# Side-chain changes in a minibinder against a MerR family regulator

A helical tyrosine, flanked by basic and nonpolar side chains, marks the binding site on the target, a MerR family DNA-binding transcriptional regulator from Actinomycetes. The binder has 94 residues. None of these designs has been made or assayed, and all structures and outcomes are computed.

Target: MSVYTPAEVVEETGFTLDTLRYYEKIGLLEPVRRNAAGQRRFSDEHLSWLGMVRCLRDTGMPIAQMLRFAELTRAGDHTIPDRIKLLQEHERQVEAQINNLAERRRYIQNKISYYRSVL

Starting binder: GVDYDGVDYDDNDAVDELVEEIVAALFAEGPSDEDEFAEILIPYQSPLVKAYESYVPSTPSGGLSAGAIELRADEIADRFMDRALAEYARRAAQ

Structure prediction before any mutation:
Amino acid sequence: MSVYTPAEVVEETGFTLDTLRYYEKIGLLEPVRRNAAGQRRFSDEHLSWLGMVRCLRDTGMPIAQMLRFAELTRAGDHTIPDRIKLLQEHERQVEAQINNLAERRRYIQNKISYYRSVL
Amino acid sequence: GVDYDGVDYDDNDAVDELVEEIVAALFAEGPSDEDEFAEILIPYQSPLVKAYESYVPSTPSGGLSAGAIELRADEIADRFMDRALAEYARRAAQ
């Protein structure tokens, strides 16, 4: 069973310590144990969960939805259908972003082609 | 602007007074939702922690281990975070 320091979690997850503190305080991250000296010690479960949070945040999920997802996860396996529904809604939002970016990429490609043609 | 200098960072009452000033500055912008609040709140921790780190070398407590400095910086940031979150919750209830 692995135990991680704050610096190691920052290194592994790419979140700043400031962000990790905020996540713990709002309940997005489960309470982090402290050793006898009062220092935070993270678990493998924290790192795995932060990997999920990284994905959801980087794809634009609002904090309120991430908190709802965390709440469902803590409530137990009976909420798995609700978790699926929440993630499906988010996946549709991500698909819309992909389509929008693809359209904008095509516009840029056309502009490059035009400039090359007038050289 | 908030004055981070001249604060006795070893005194929790002095720290809490500074925290009240920072929280007041934070909410002067009037964040409209939780995502906007987070975007503003998270970076506000950095100046506070850096001010403490600058204070440590120039004070009698400057002989602390790196671990003790880290622990106190964390406690100071926690005090700020708790107060800011409480204030956000209070305003959201209005």

Binder helix 2 lies against target Asp18, Thr19, Tyr22, Pro62 and Ile63. Helix 3 also reaches Tyr22 and faces target Arg21, Lys25, Arg34 and Arg40. Each step alters the binder and is compared with the baseline, the best design so far.

Step 1. L18I and V19A change helix 1 residues with no steady target contact, and L71E replaces a helix 3 leucine resting on target Gly38. Predicted binding is improved, and all three changes enter the baseline. Glu71 lies against target Arg34, and binder Ser46 gains a hydrogen bond to target Asp18. An acid plausibly suits this basic patch, but its contribution is not isolated.

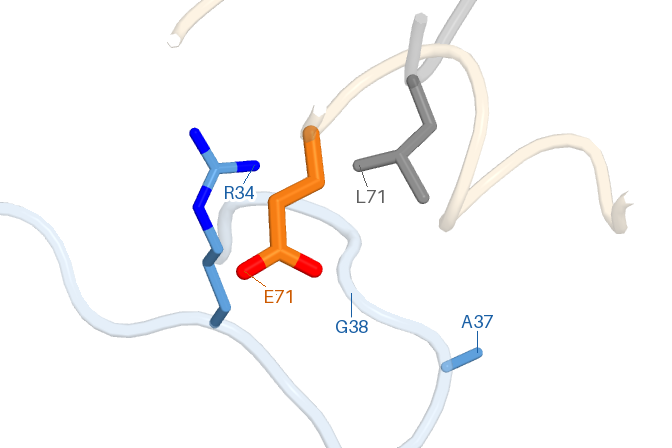
L71E beside target Arg34, Ala37 and Gly38, with the old side chain gray, the new one orange and target residues blue. Each close-up shows one of several predicted models, with close polar atoms joined by dashes; the text goes by what most predictions agree on, which may be fewer bonds.

Step 2. I42T and S46G alter helix 2, where Ile42 contacts target Asp18, Thr19 and Tyr22 and Ser46 hydrogen-bonds to Asp18. S65G changes a loop residue that grazes target Ala37. The calculation strongly disfavors the set. Thr42 loses Asp18, and despite new backbone hydrogen bonds from Thr42 to target Arg57 and Gly46 to Asp18, the smaller residues probably fit less snugly.

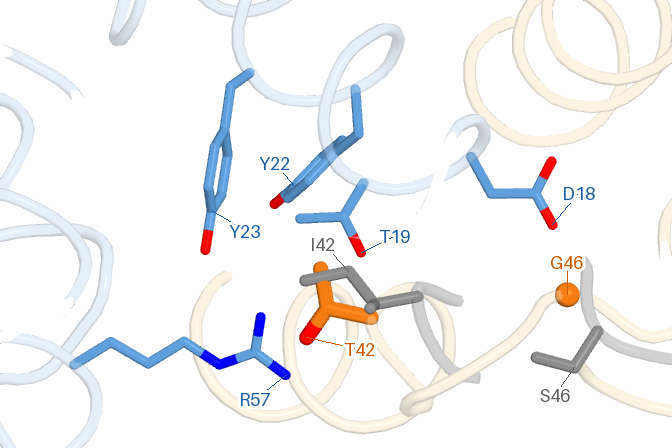
I42T and S46G near target Asp18, Thr19, Tyr22 and Arg57, with the old binder laid onto the new pose.

Step 3. Q45L replaces a helix 2 glutamine that touches target Asp18 and hydrogen-bonds to its backbone, while E39P and P60S change noncontacting residues. Predicted binding is reduced. Leu45 keeps the contact without the bond, and binder Asp35 loses its hydrogen bond to the target Ile63 backbone. Proline at 39 may distort helix 2.

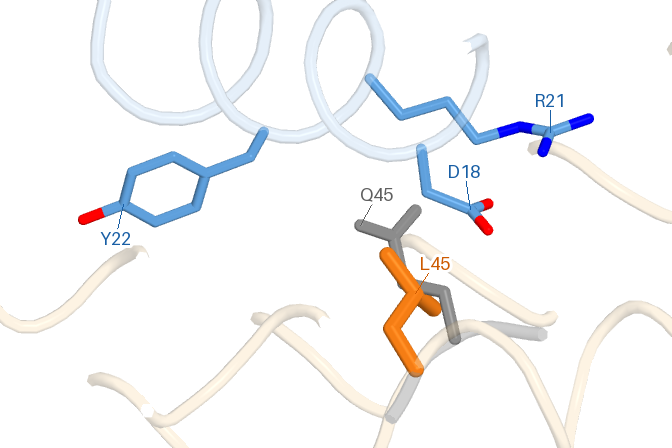
Q45L with target Asp18, Arg21 and Tyr22.

Step 4. Q45M replaces the same glutamine at target Asp18, together with A24V and S32R away from the interface. The combination is expected to enhance affinity and becomes the baseline. Met45 rests on Asp18 without a hydrogen bond, so that bond appears dispensable. Binder Glu70 now touches target Gln39 and bonds to the Arg40 backbone, which may contribute to the gain.

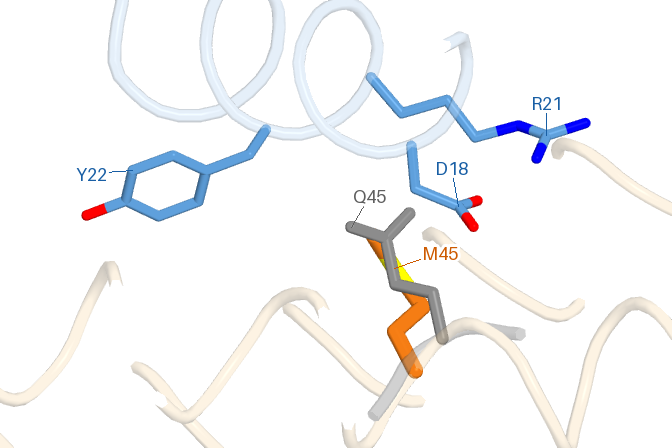
Q45M with target Asp18, Arg21 and Tyr22.

Step 5. E71R and D74E change helix 3, where Glu71 touches target Arg34 and Asp74 forms salt bridges with target Arg21, Arg34 and Arg40. The pair is predicted to weaken binding. Glu74 keeps only the Arg34 bridge and approaches the like-charged target Glu24, while Arg71 lies against Arg34. The longer acid seems to fit the arginine cluster poorly, and the added positive charge may compound this.

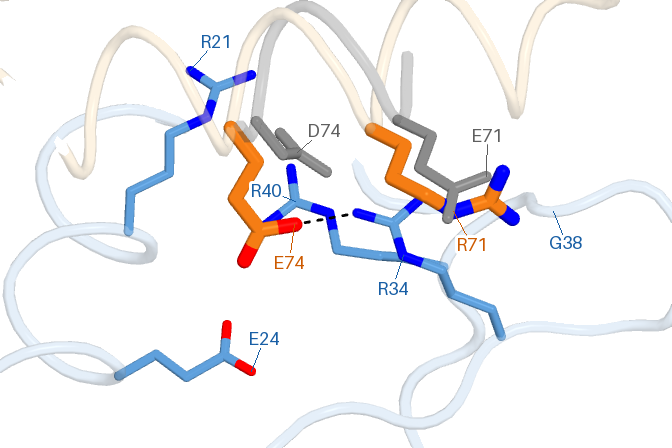
D74E and E71R among target Arg21, Glu24, Arg34 and Arg40.

Step 6. E71L restores leucine in place of the glutamate at target Arg34, and A14E changes a noncontacting helix 1 residue. Predicted binding is essentially unchanged, and the baseline stands. Leu71 touches both Arg34 and Gly38 of the target. Position 71 therefore seems not to require a charge, which cautions against crediting Glu71 for step 1.

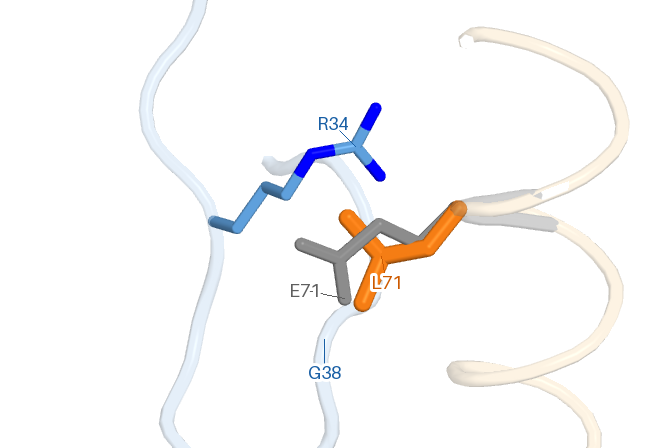
E71L beside target Arg34 and Gly38.

Step 7. D35E lengthens a helix 2 aspartate that contacts target Pro62 and Ile63 and bonds to the Ile63 backbone. M45N replaces the methionine on target Asp18. Predicted binding is greatly reduced. Glu35 retains its predecessor's contacts and Asn45 hydrogen-bonds to Asp18, although binder Glu34 loses target Ile63. These contacts do not explain so large a drop.

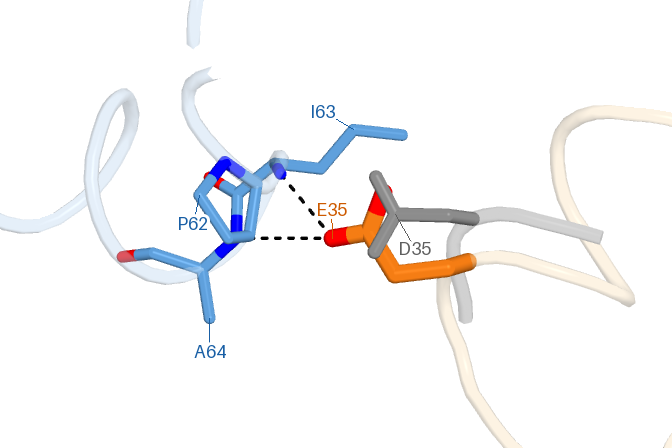
D35E with target Pro62, Ile63 and Ala64.

Step 8. I42Q replaces the isoleucine on target Asp18, Thr19 and Tyr22, and D82L replaces a helix 3 aspartate paired with target Lys25. The changes are expected to reduce affinity sharply. Gln42 hydrogen-bonds to Thr19 but leaves Tyr22, and Leu82 touches Lys25 without a salt bridge. Lost ring packing and lost charge pairing are both plausible causes.

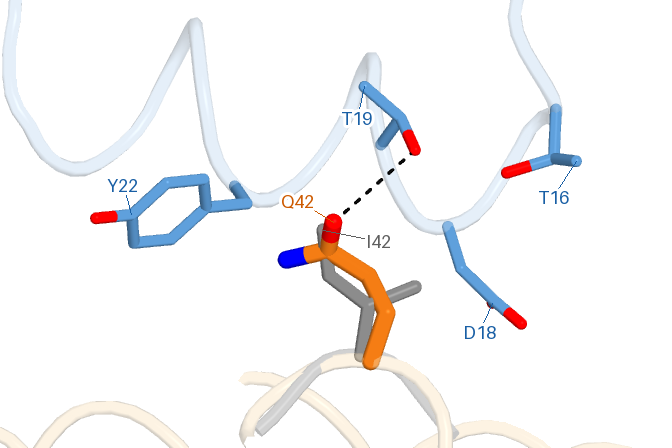
I42Q near target Asp18, Thr19 and Tyr22.

Step 9. D35I replaces the aspartate at target Pro62 and Ile63, D74W replaces the one bridging three target arginines, and S65W changes a noncontacting loop residue. This variant is heavily disfavored by the calculation. No reliable bound arrangement emerges, so new contacts cannot be assigned. Nonpolar side chains at 35 and 74 presumably cannot replace the aspartates' polar interactions.

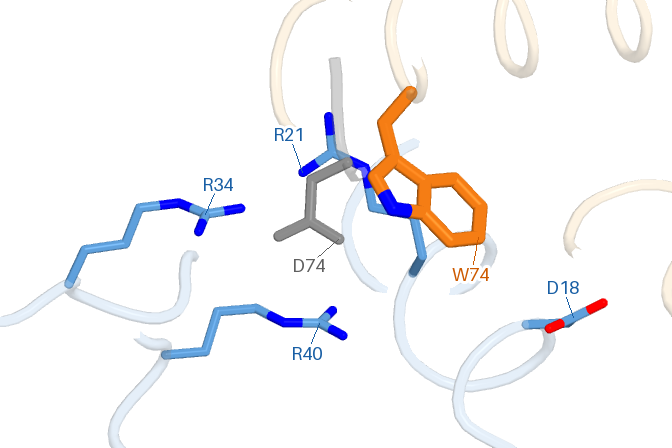
D74W with target Arg21, Arg34 and Arg40.

Step 10. E70L replaces the helix 3 glutamate at target Gln39 and the Arg40 backbone, and D74R reverses the charge facing the target's arginine cluster. Predicted binding falls steeply, and the binder's placement is uncertain. Repulsion between Arg74 and the cluster is a likely cause, though Leu70 also cannot form a side-chain hydrogen bond.

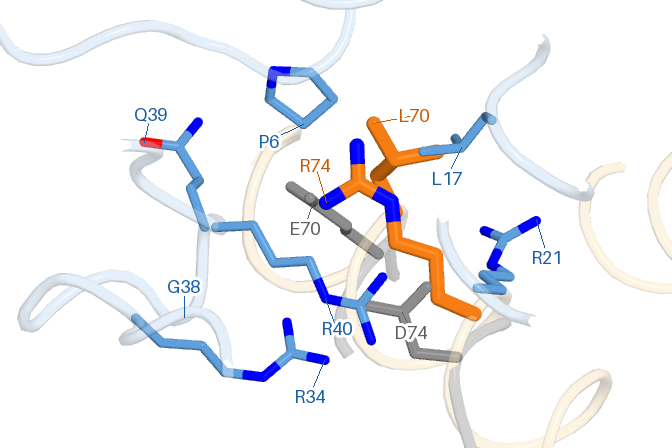
D74R and E70L near target Arg21, Arg34, Gln39 and Arg40, with the variant laid onto the earlier design's pose.

Step 11. A38I enlarges a helix 2 alanine lying on target Tyr22, E71D shortens the acid at target Arg34, and D82T replaces a partner of target Lys25. Together they are predicted to weaken binding greatly. The complex again cannot be modelled with confidence. Isoleucine may crowd the tyrosine ring, and threonine cannot form a salt bridge.

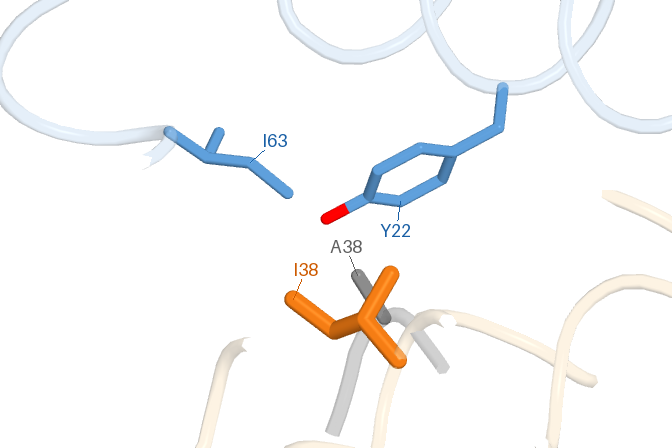
A38I with target Tyr22 and Ile63.

Step 12. F37K changes a helix 2 phenylalanine that only brushes target Tyr22, and E70F replaces the glutamate at target Gln39 and Arg40. The calculation disfavors the pair by a wide margin. Lys37 remains peripheral, Phe70 makes no steady contact, and binder Ser46 and Glu71 lose their target partners. Losing the bond to the Arg40 backbone may matter, as may disturbed packing within the binder at 37.

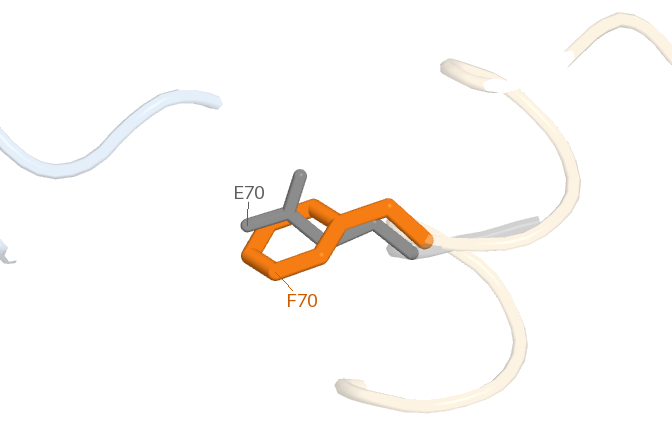
E70F, with the old binder laid onto the new pose and no target residue close enough to draw.

Step 13. P43S in helix 2 and F80L in helix 3 change residues without steady target contacts. Predicted binding is improved, and both are carried forward. Neither new side chain engages the target, but binder Val49 now touches target Arg21, and Glu70 settles against target Arg40. The effect is probably indirect, perhaps through a small shift of the helices.

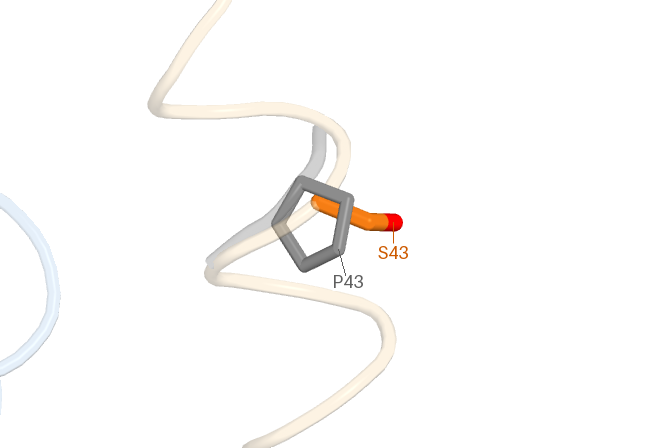
P43S, with no target residue close enough to draw.

Step 14. A38E and S46E introduce acids at the helix 2 contacts with target Tyr22 and Asp18, respectively. L85F enlarges a helix 3 leucine on target Lys25 and Ile26. A large reduction in affinity is expected. Glu38 still touches Tyr22, Phe85 trades Lys25 for Tyr22, and Glu46 loses the hydrogen bond to Asp18. Repulsion from Asp18 and crowding around the ring may both contribute.

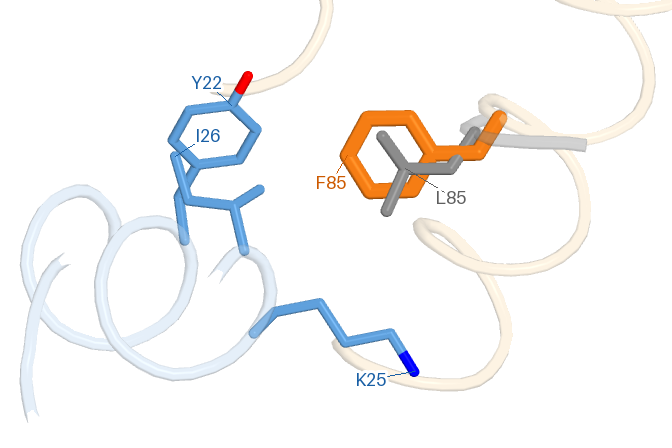
L85F with target Tyr22, Lys25 and Ile26.

Step 15. I42R replaces the isoleucine on target Asp18, Thr19 and Tyr22, and D82T replaces the aspartate paired with target Lys25. Predicted binding is reduced. Arg42 hydrogen-bonds to Thr19 but leaves Tyr22 and approaches the like-charged target Arg57, while Thr82 hydrogen-bonds to Lys25. The new bonds apparently do not make up for the lost packing and salt bridge.

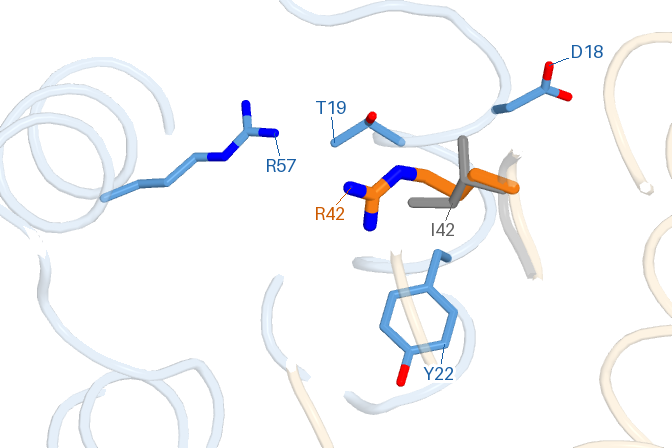
I42R near target Asp18, Thr19, Tyr22 and Arg57.

Step 16. A77L, M81L and D82Y alter helix 3, where Ala77 grazes target Arg21, Met81 spans target Arg21, Tyr22 and Lys25, and Asp82 pairs with Lys25. The set is predicted to weaken binding substantially. Leu77 adds little contact, Leu81 retains only Lys25, and Tyr82 scarcely reaches it. Methionine's reach and aspartate's charge both seem to be missed.

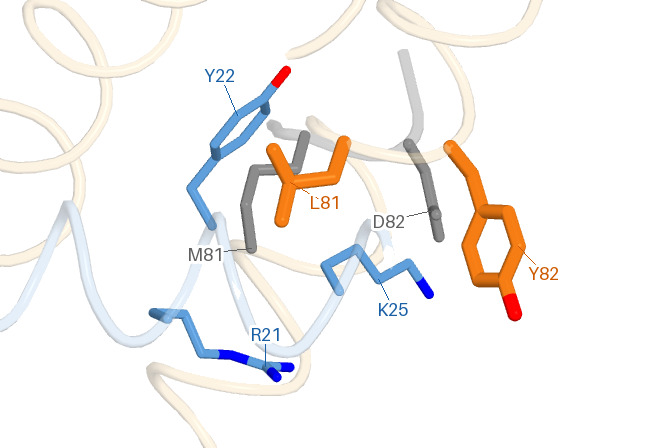
M81L and D82Y with target Arg21, Tyr22 and Lys25.

The best design is that of step 13, carrying L18I, V19A, A24V, S32R, P43S, Q45M, L71E and F80L. Its interface is modelled with confidence, and its predicted binding is greatly improved over the start.

Final binder: GVDYDGVDYDDNDAVDEIAEEIVVALFAEGPRDEDEFAEILISYMSPLVKAYESYVPSTPSGGLSAGAIEERADEIADRLMDRALAEYARRAAQ

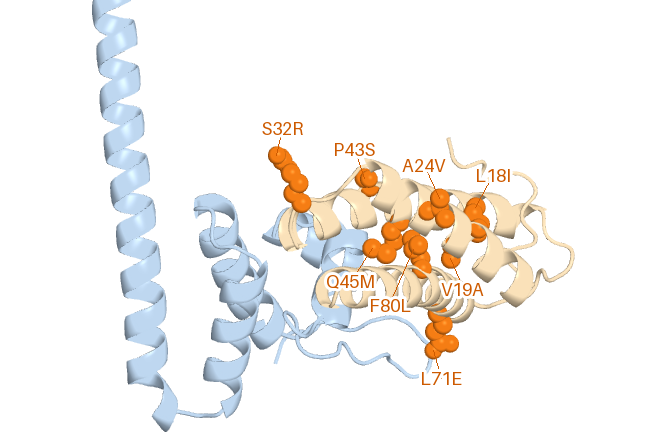
The final complex, with the target pale blue, the binder pale orange and side chains that differ from the start as orange spheres.

Because every step combines changes, single-position preferences remain inferences. The predictions favor nonpolar packing around target Tyr22, supplied by a small Ala38, aliphatic Leu41 and Ile42, and a long, flexible Met81, with Leu85 covering target Lys25 and Ile26. They favor acids along helix 3: a short Asp74 among target Arg21, Arg34 and Arg40, Asp78 and Asp82 at Lys25, and Glu70 at the Arg40 backbone. On helix 2, Asp35 bonds to the target Ile63 backbone, and Met45 and a small, polar Ser46 meet target Asp18. Position 71 appears to accept glutamate or leucine, and changes outside the interface may help indirectly.

The calculations disfavor designs that enlarge Ala38, put polar residues at 42, replace Asp35 or Asp74 even with glutamate, remove the acid at 70 or 82, or place an acid at 46 beside target Asp18.